Substitutions in a nanobody against a DUF4296 protein

The target is a DUF4296 domain-containing protein from Bacteroidales.

Target sequence: MICGALAGECVIAKITVPGIDPEKLNEIIYELAELQYNALSRVNFDFPQSPKAFASAAEYNKARSAYFKAAYRKLKGEFNAHVEAIVKKMNEALPQAQKDANKAALKA

Starting nanobody, numbered sequentially along the chain: QVQLVESGGGLVQAGGTLKLSCAASGSSGILLKMAWYRQAPGKQRELVASIASVGDTDYADSVKGRFTISKDNAENTLYLRMNSLKPEDTAVYYCKATYFSSLLRYDYWGQGTQVTVSS

Folding the sequences together gives this model.
Amino acid sequence: MICGALAGECVIAKITVPGIDPEKLNEIIYELAELQYNALSRVNFDFPQSPKAFASAAEYNKARSAYFKAAYRKLKGEFNAHVEAIVKKMNEALPQAQKDANKAALKA
Amino acid sequence: QVQLVESGGGLVQAGGTLKLSCAASGSSGILLKMAWYRQAPGKQRELVASIASVGDTDYADSVKGRFTISKDNAENTLYLRMNSLKPEDTAVYYCKATYFSSLLRYDYWGQGTQVTVSS
């Protein structure tokens, strides 16, 4: 969801923003597509311990649940850090004069 | 244009619980993050908790384990559940939303809701 929305912003900026480098935005669009693809592929993993390593099914289920909860939290954190880096690149691609014009138009 | 309206503040005894709400209306591009800040009298406004659009959360050390930030995307409402409240948590709590539009970040703030924790 967010990767597609950000890529759409890049596409619009390529055609509407005077002086912007379209090759820079193309690189960002590609990076967003890779980020989304890698995030989707990384959510498919298994719990690395067998039930036989635990004294009971309850202990196994508790350990398994804690493992996946921690793993997904880590994946979300890494994904968000990458999104923030990309958003920074997008902002840095925008010439200062256009930043001022965009803020003025928003207030109007 | 985005408007943020906080609610749920009030007076509570130490050890009590409150749930703050922040209703967002309007739109200004892509929502990147929402957060709760607080400001006690005579102090600077400080970050309490934040939640990115992907659900990644972060908390100030002083509230970890006691406060929980969450967001209802269907209702476009940010929440802060505050447990085990202390007099030190007394402050005006502000909702903040950061949007991304035309390759720029835009911050919006609410008016604040007062939380008072009595000993």

All structures and binding outcomes here come from prediction, not measurement.

1. The first mutant changes G to L at position 55, D to P at 56 and L to A at 103. In the starting parent, G55 grazes target K76, D56 meets target K76, G77 and N80, and L103 lies against target E9, A13, M90 and L94. The binder is now predicted to bind far less readily. No reliable pose emerges; lost leucine packing or a proline-constrained loop could be responsible.

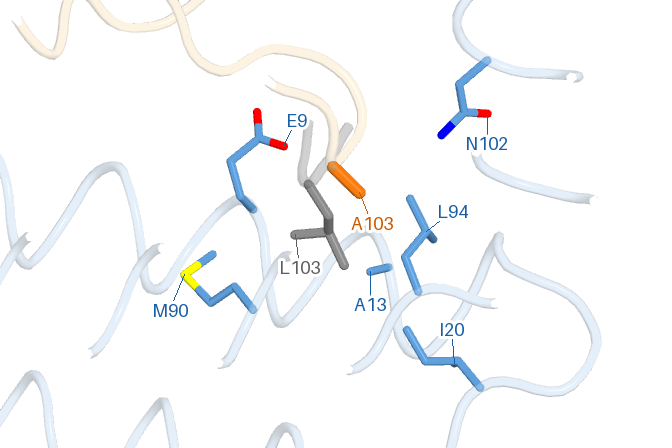
L to A at position 103, overlaid on the parent's pose, with the old side chain gray, the new one orange and target E9, A13, I20, M90, L94 and N102 blue. Here and below, any dashes link polar atoms that lie close in one sampled model; the discussion ignores those that don't recur across predictions.

2. Next come I to Y at position 30, S to H at 102 and Y to L at 108. I30 touches target I2, A5, L6 and E9, S102 makes backbone hydrogen bonds with target E9 and N102, and Y108 brushes target L106. If tested, this mutant should come out far behind the parent. Its placement is uncertain, so contacts cannot explain why.

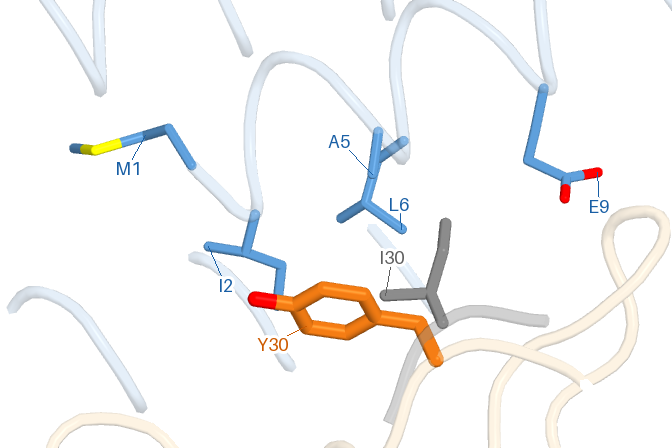
I to Y at position 30, beside target I2, A5, L6 and E9.

3. In CDR3, S goes to R at position 101 and S to Y at 102. S101 only skims target E9, while S102 has its backbone bonds to target E9 and N102. The prediction is a better binder, and it becomes the parent. R101 rests on target L106, and Y102 loses the E9 bond but keeps the other and covers target N102, A105 and L106. The larger side chains probably bury a nonpolar patch that serines leave exposed.

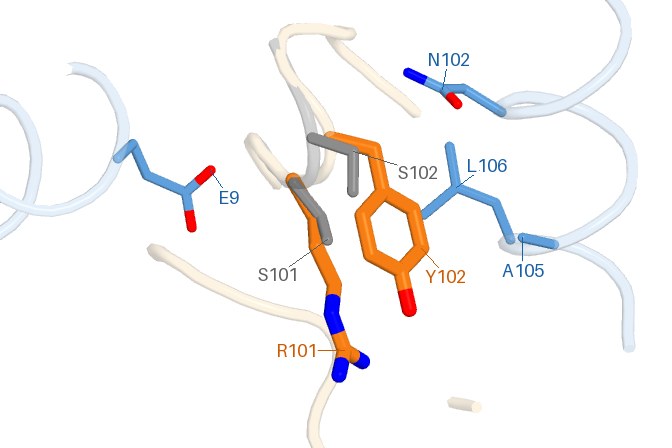
S to R at position 101 and S to Y at 102, with target E9, N102, A105 and L106.

4. This mutant takes D to N at position 56, next to target K76 and G77, and R to L at 101, on target L106. Modelled binding weakens. N56 keeps only K76, and L101 leaves L106. Binder Y102 also loses target A105 and L106, suggesting that the arginine helps position its neighbour.

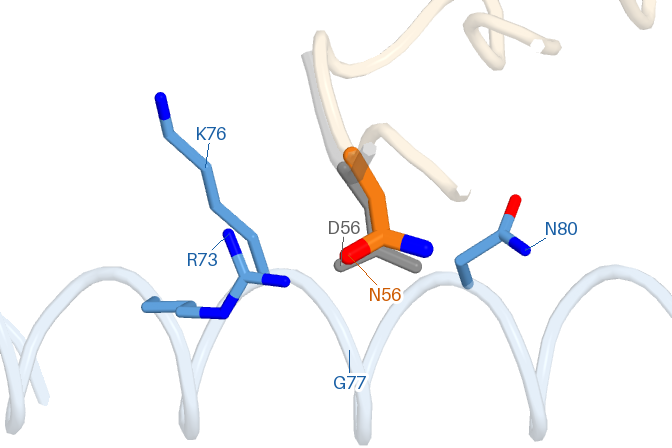
D to N at position 56, with target R73, K76, G77 and N80.

5. The substitutions are G to R at position 55, F to H at 100 and L to T at 103. G55 skirts target K76, F100 sits against target L6, V87 and M90, and L103 against target A13, M90 and L94. In a test, this mutant would be expected to trail far behind. It finds no dependable pose, plausibly because more polar side chains now face a hydrophobic surface.

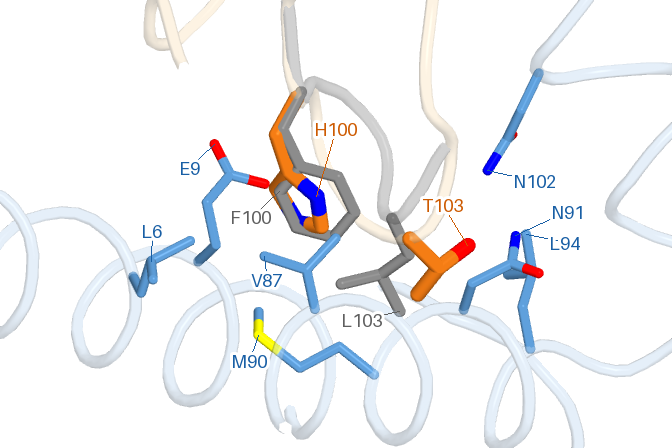
F to H at position 100 and L to T at 103, overlaid on the parent's pose near target L6, V87, M90 and L94.

6. In CDR2, S goes to L at position 53, which hardly reaches target I2, and V to Y at 54, which touches target F79. The predicted effect is about neutral, and the parent stays. L53 meets target I2, N80 and V83, Y54 meets target I2 and F79, and both add backbone hydrogen bonds. The extra contacts bring no clear benefit.

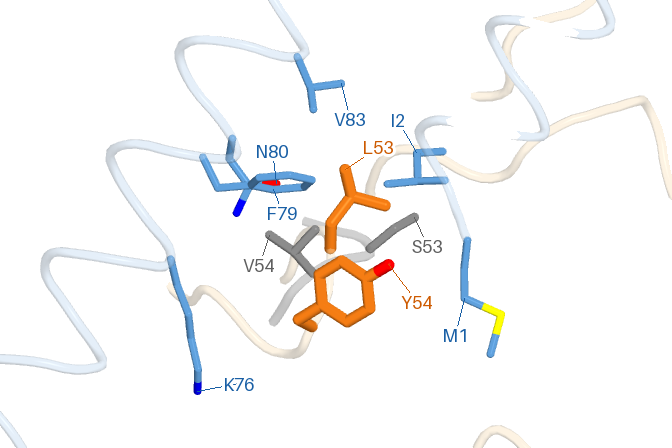
S to L at position 53 and V to Y at 54, with target I2, K76, F79, N80 and V83.

7. Here R goes to S at position 101, on target L106, and L to F at 103, on target A13, M90 and L94. The binder is now predicted to bind less readily. F103 keeps those contacts and adds target E9, C10 and L25, but binder Y102 again loses target A105 and L106. That repeat supports a bracing role for R101, although the phenylalanine may carry its own cost.

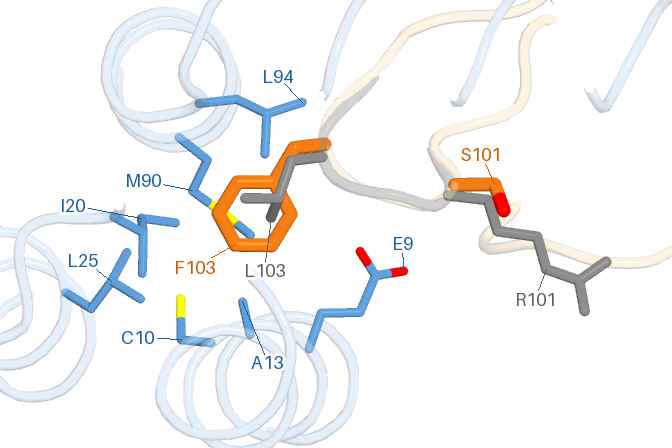
R to S at position 101 and L to F at 103, with target E9, C10, A13, L25, M90 and L94.

8. This mutant combines I to Y at position 30, V to H at 54 and G to Q at 55. I30 leans on target I2, A5 and L6, V54 on target F79, and G55 grazes target K76. If tested, it should fall well short of the parent. No pose is trustworthy. Both mutants with Y30 end this way, hinting that the ring is too bulky, though neither isolates it.

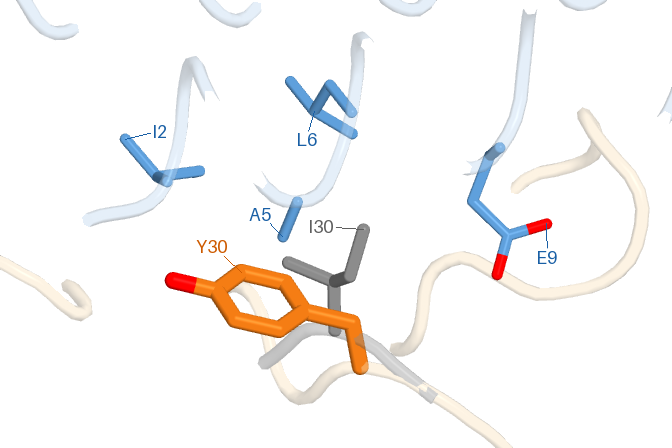
I to Y at position 30, facing target I2, A5, L6 and E9.

9. Two side chains grow: L to F at position 32, on target V87, and Y to W at 106, on target L106 and K107. The computed result is a much worse binder. F32 adds target I2, V83 and E84, and W106 adds target K103. These contacts do not explain the drop, though crowding is possible.

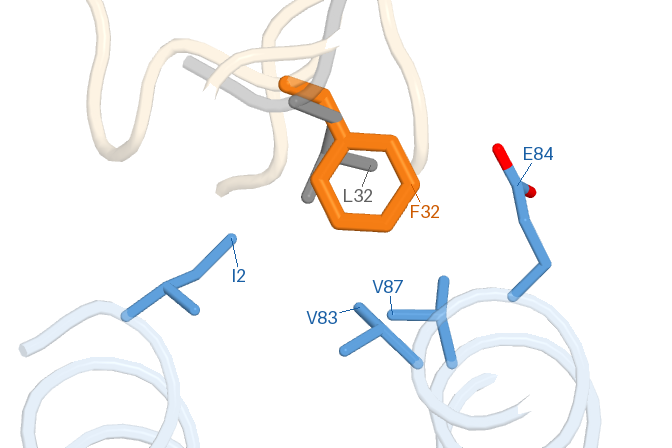
L to F at position 32, with target I2, V83, E84 and V87.

10. CDR2 receives V to Y at position 54, G to D at 55 and D to L at 56. V54 touches target F79, G55 brushes target K76, and D56 meets target K76 and G77. Predicted binding improves, and this mutant is the new parent. Y54 lies on target K76 and F79, L56 spans target R73, K76 and N80, and D55 makes no lasting contact. Binder S53 and T57 gain backbone hydrogen bonds to target N80 and R73, respectively. Leucine may suit the long carbon stems of arginine and lysine, but no single substitution can take the credit.

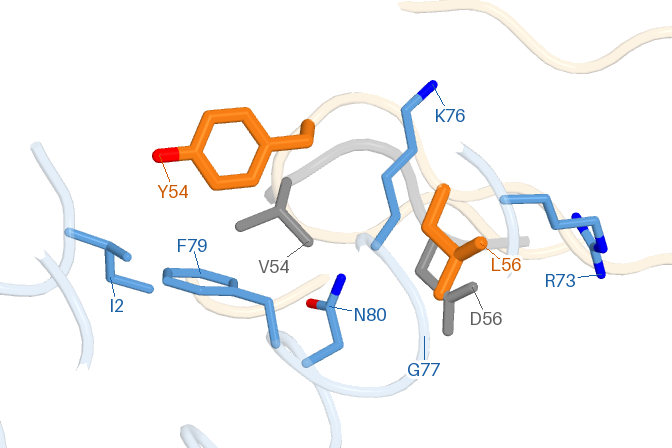
V to Y at position 54 and D to L at 56, with target R73, K76, G77, F79 and N80.

11. Next are L to Q at position 56, L to N at 104 and Y to L at 106. L56 covers target R73, K76 and N80, L104 nestles among target L94, N102, K103 and L106, and Y106 also touches target L106. A test should place this mutant behind the parent. Q56 trades target R73 for G77, and the new leucine keeps the tyrosine's contact. N104 exchanges its packing for a hydrogen bond to target N91, probably a poor trade.

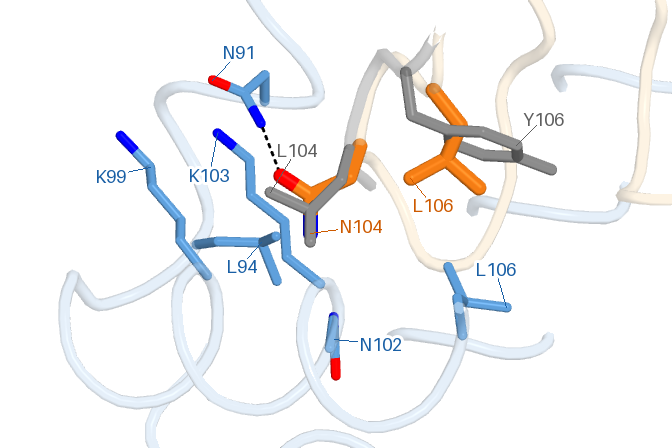
L to N at position 104 and Y to L at 106, with target N91, L94, N102, K103 and L106.

12. This mutant changes L to Y at position 31, which skims target I2, and R to Y at 105, which forms a salt bridge with target E84. It is predicted to be a worse binder. Y31 has no stable partner, and Y105 settles on target V87 and N91. The new packing apparently fails to replace the charge pair.

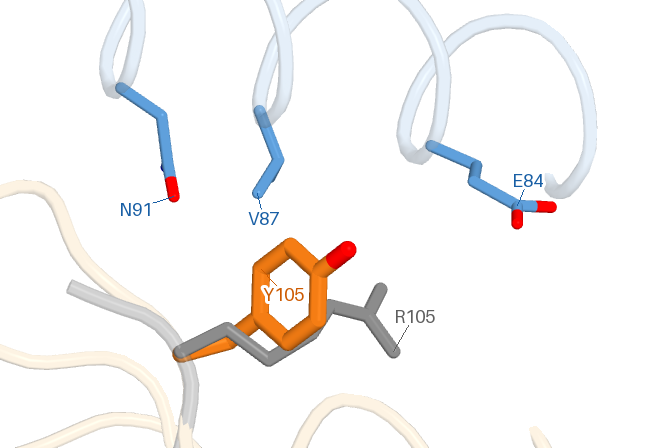
R to Y at position 105, with target E84, V87 and N91.

13. Now Y goes to L at position 54, L to I at 103 and L to D at 104. Y54 contacts target K76 and F79, L103 target A13, M90 and L94, and L104 target L94, N102, K103 and L106. The binder is expected to bind far less readily. L54 and I103 retain the old contacts, while D104 only hydrogen-bonds to target N91. Putting a charge where leucine was packed is the likeliest cost.

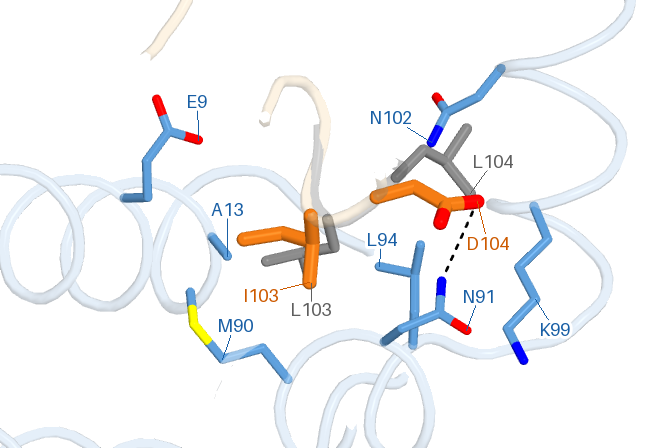
L to I at position 103 and L to D at 104, with target A13, M90, N91, L94 and N102.

14. The substitutions are I to L at position 30, Y to Q at 102 and Y to R at 106. I30 meets target I2, A5 and L6, Y102 covers target N102, A105 and L106, and Y106 shares that last residue. If tested, this mutant should finish far behind the parent. L30 keeps its contacts and Q102 gains a backbone bond to target E9, but binder positions 101, 102, 104 and 106 all let go of target L106. Uncovering that leucine probably drives the loss.

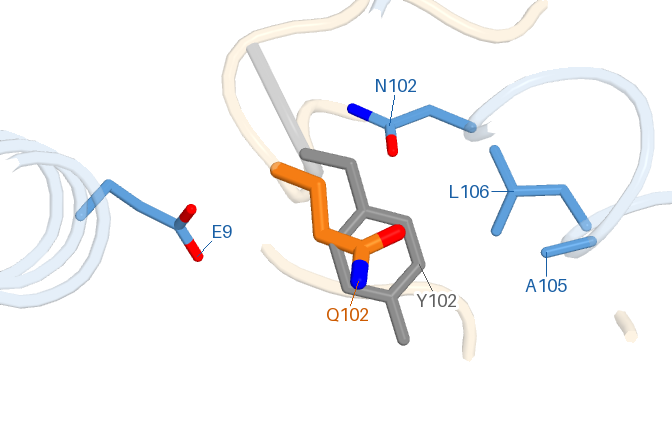
Y to Q at position 102, with target E9, N102, A105 and L106.

15. Here F goes to Y at position 100, against target L6, V87 and M90, and R to F at 105, paired with target E84. The prediction is a much poorer binder, with no reliable pose. Phenylalanine cannot make the salt bridge, and the added hydroxyl may sit badly among nonpolar neighbours.

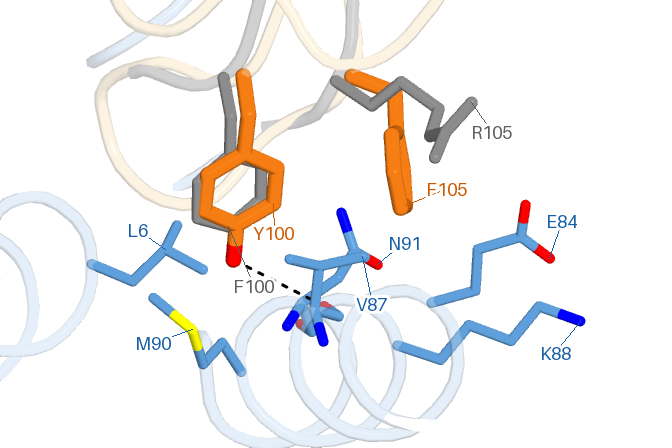
F to Y at position 100 and R to F at 105, with target L6, E84, V87 and M90.

16. This mutant takes T to V at position 57, F to S at 100 and Y to F at 108. T57 has a backbone bond to target R73, F100 rests on target L6, V87 and M90, and Y108 grazes target L106. Computed binding falls. V57 preserves the bond and F108 has no persistent contact. S100 scarcely reaches the target, so the missing ring is the likely cause.

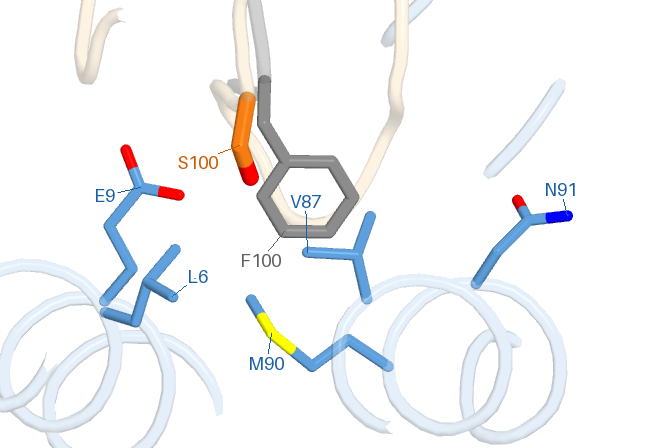
F to S at position 100, with target L6, E9, V87 and M90.

17. Next come S to A at position 28, S to I at 53 and L to V at 56. S28 brushes target L106, S53 meets target F79 and N80, and L56 spans target R73, K76 and N80. Testing should put this mutant behind the parent. A28 holds no contact, I53 reaches target I2 and V83, and V56 loses target R73. Binder Y54 and T57 lose their backbone bonds to the target, suggesting that the β-branched newcomers shift the loop.

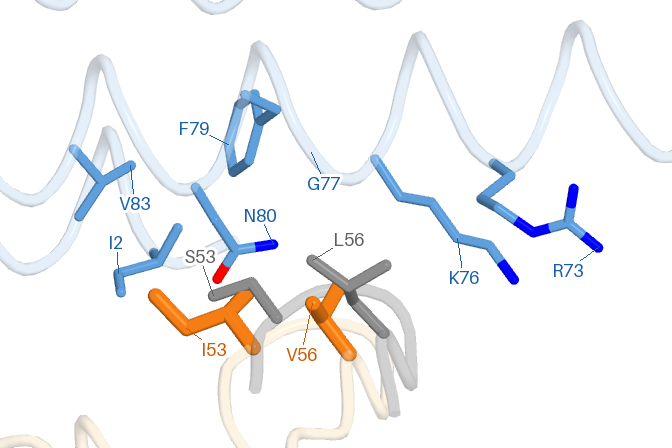
S to I at position 53 and L to V at 56, with target I2, R73, K76, F79, N80 and V83.

18. Now L goes to V at position 31, Y to S at 102 and R to Q at 105. L31 skims target I2, Y102 covers target N102, A105 and L106, and R105 pairs with target E84. This is modelled as a weaker binder. V31 has no steady partner, S102 makes only backbone bonds, and Q105 touches target V87 with no salt bridge. Losing either the ring or the charge could account for it.

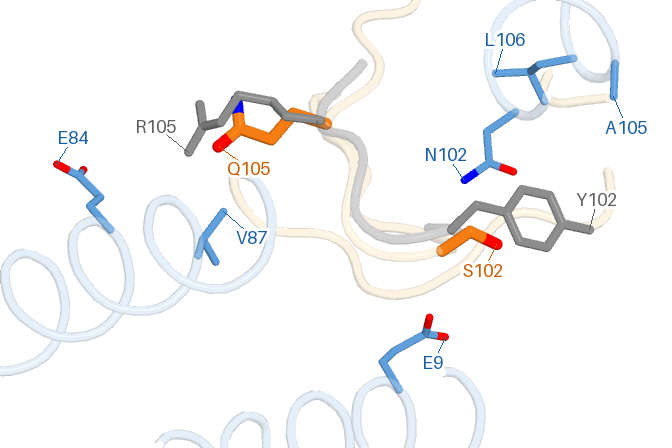
Y to S at position 102 and R to Q at 105, with target E84, V87, N102, A105 and L106.

19. This mutant changes L to F at position 31, L to Q at 103 and Y to A at 106. L31 lightly touches target I2, L103 lies on target A13, M90 and L94, and Y106 on target L106. The binder is predicted to bind less readily. F31 finds no lasting contact, Q103 gains a backbone bond to target E9 but loses A13, and A106 hardly reaches target L106. Reduced hydrophobic packing is a plausible reason.

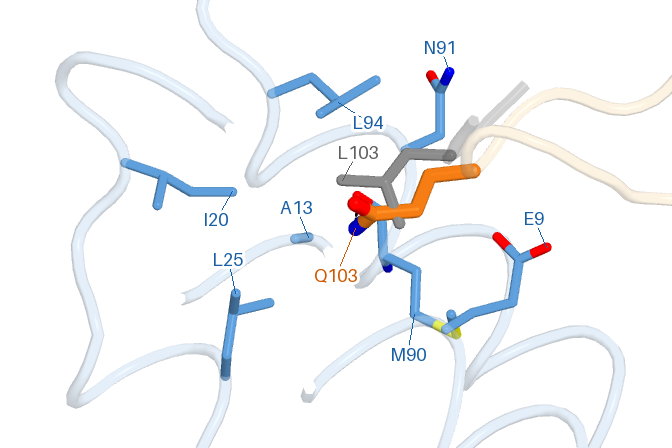
L to Q at position 103, with target E9, A13, M90, N91 and L94.

The best design overall is mutant 10, which is predicted to bind far better than the start. It carries V to Y at position 54, G to D at 55, D to L at 56, S to R at 101 and S to Y at 102.

Final sequence: QVQLVESGGGLVQAGGTLKLSCAASGSSGILLKMAWYRQAPGKQRELVASIASYDLTDYADSVKGRFTISKDNAENTLYLRMNSLKPEDTAVYYCKATYFRYLLRYDYWGQGTQVTVSS

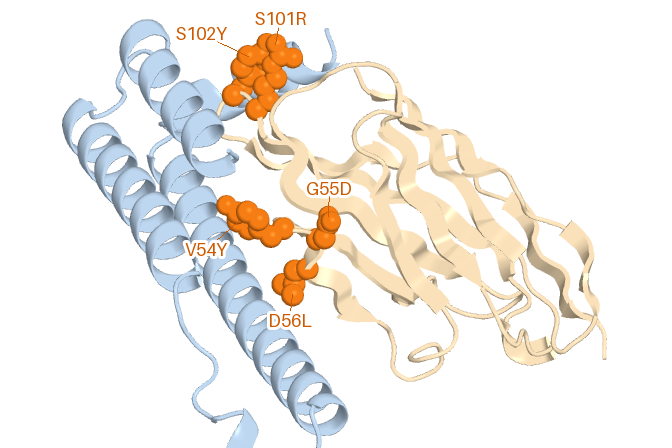
The final complex, with the target pale blue, the binder pale orange and side chains that differ from the start as orange spheres.

Against this target, the predictions favor a CDR3 that covers nonpolar helix surfaces. That means binder F100 on target L6, V87 and M90, binder L103 on target A13, M90 and L94, and binder R101, Y102, L104 and Y106 gathered around target L106. They also favor arginine at binder position 105, opposite target E84. In CDR2 they prefer Y54, D55 and L56 as a set, with the loop making backbone hydrogen bonds along target R73, K76 and N80. In CDR1 they favor keeping the aliphatic I30 and L32.

Because every mutant carries several substitutions, the warnings are inferences. The predictions argue against small or polar residues at binder positions 100, 103 and 104, aromatic rings at 30 and 32, and replacing R101, Y102 or R105. Extra contacts alone are a poor guide, especially when they come with an exposed target L106 or a broken salt bridge to target E84.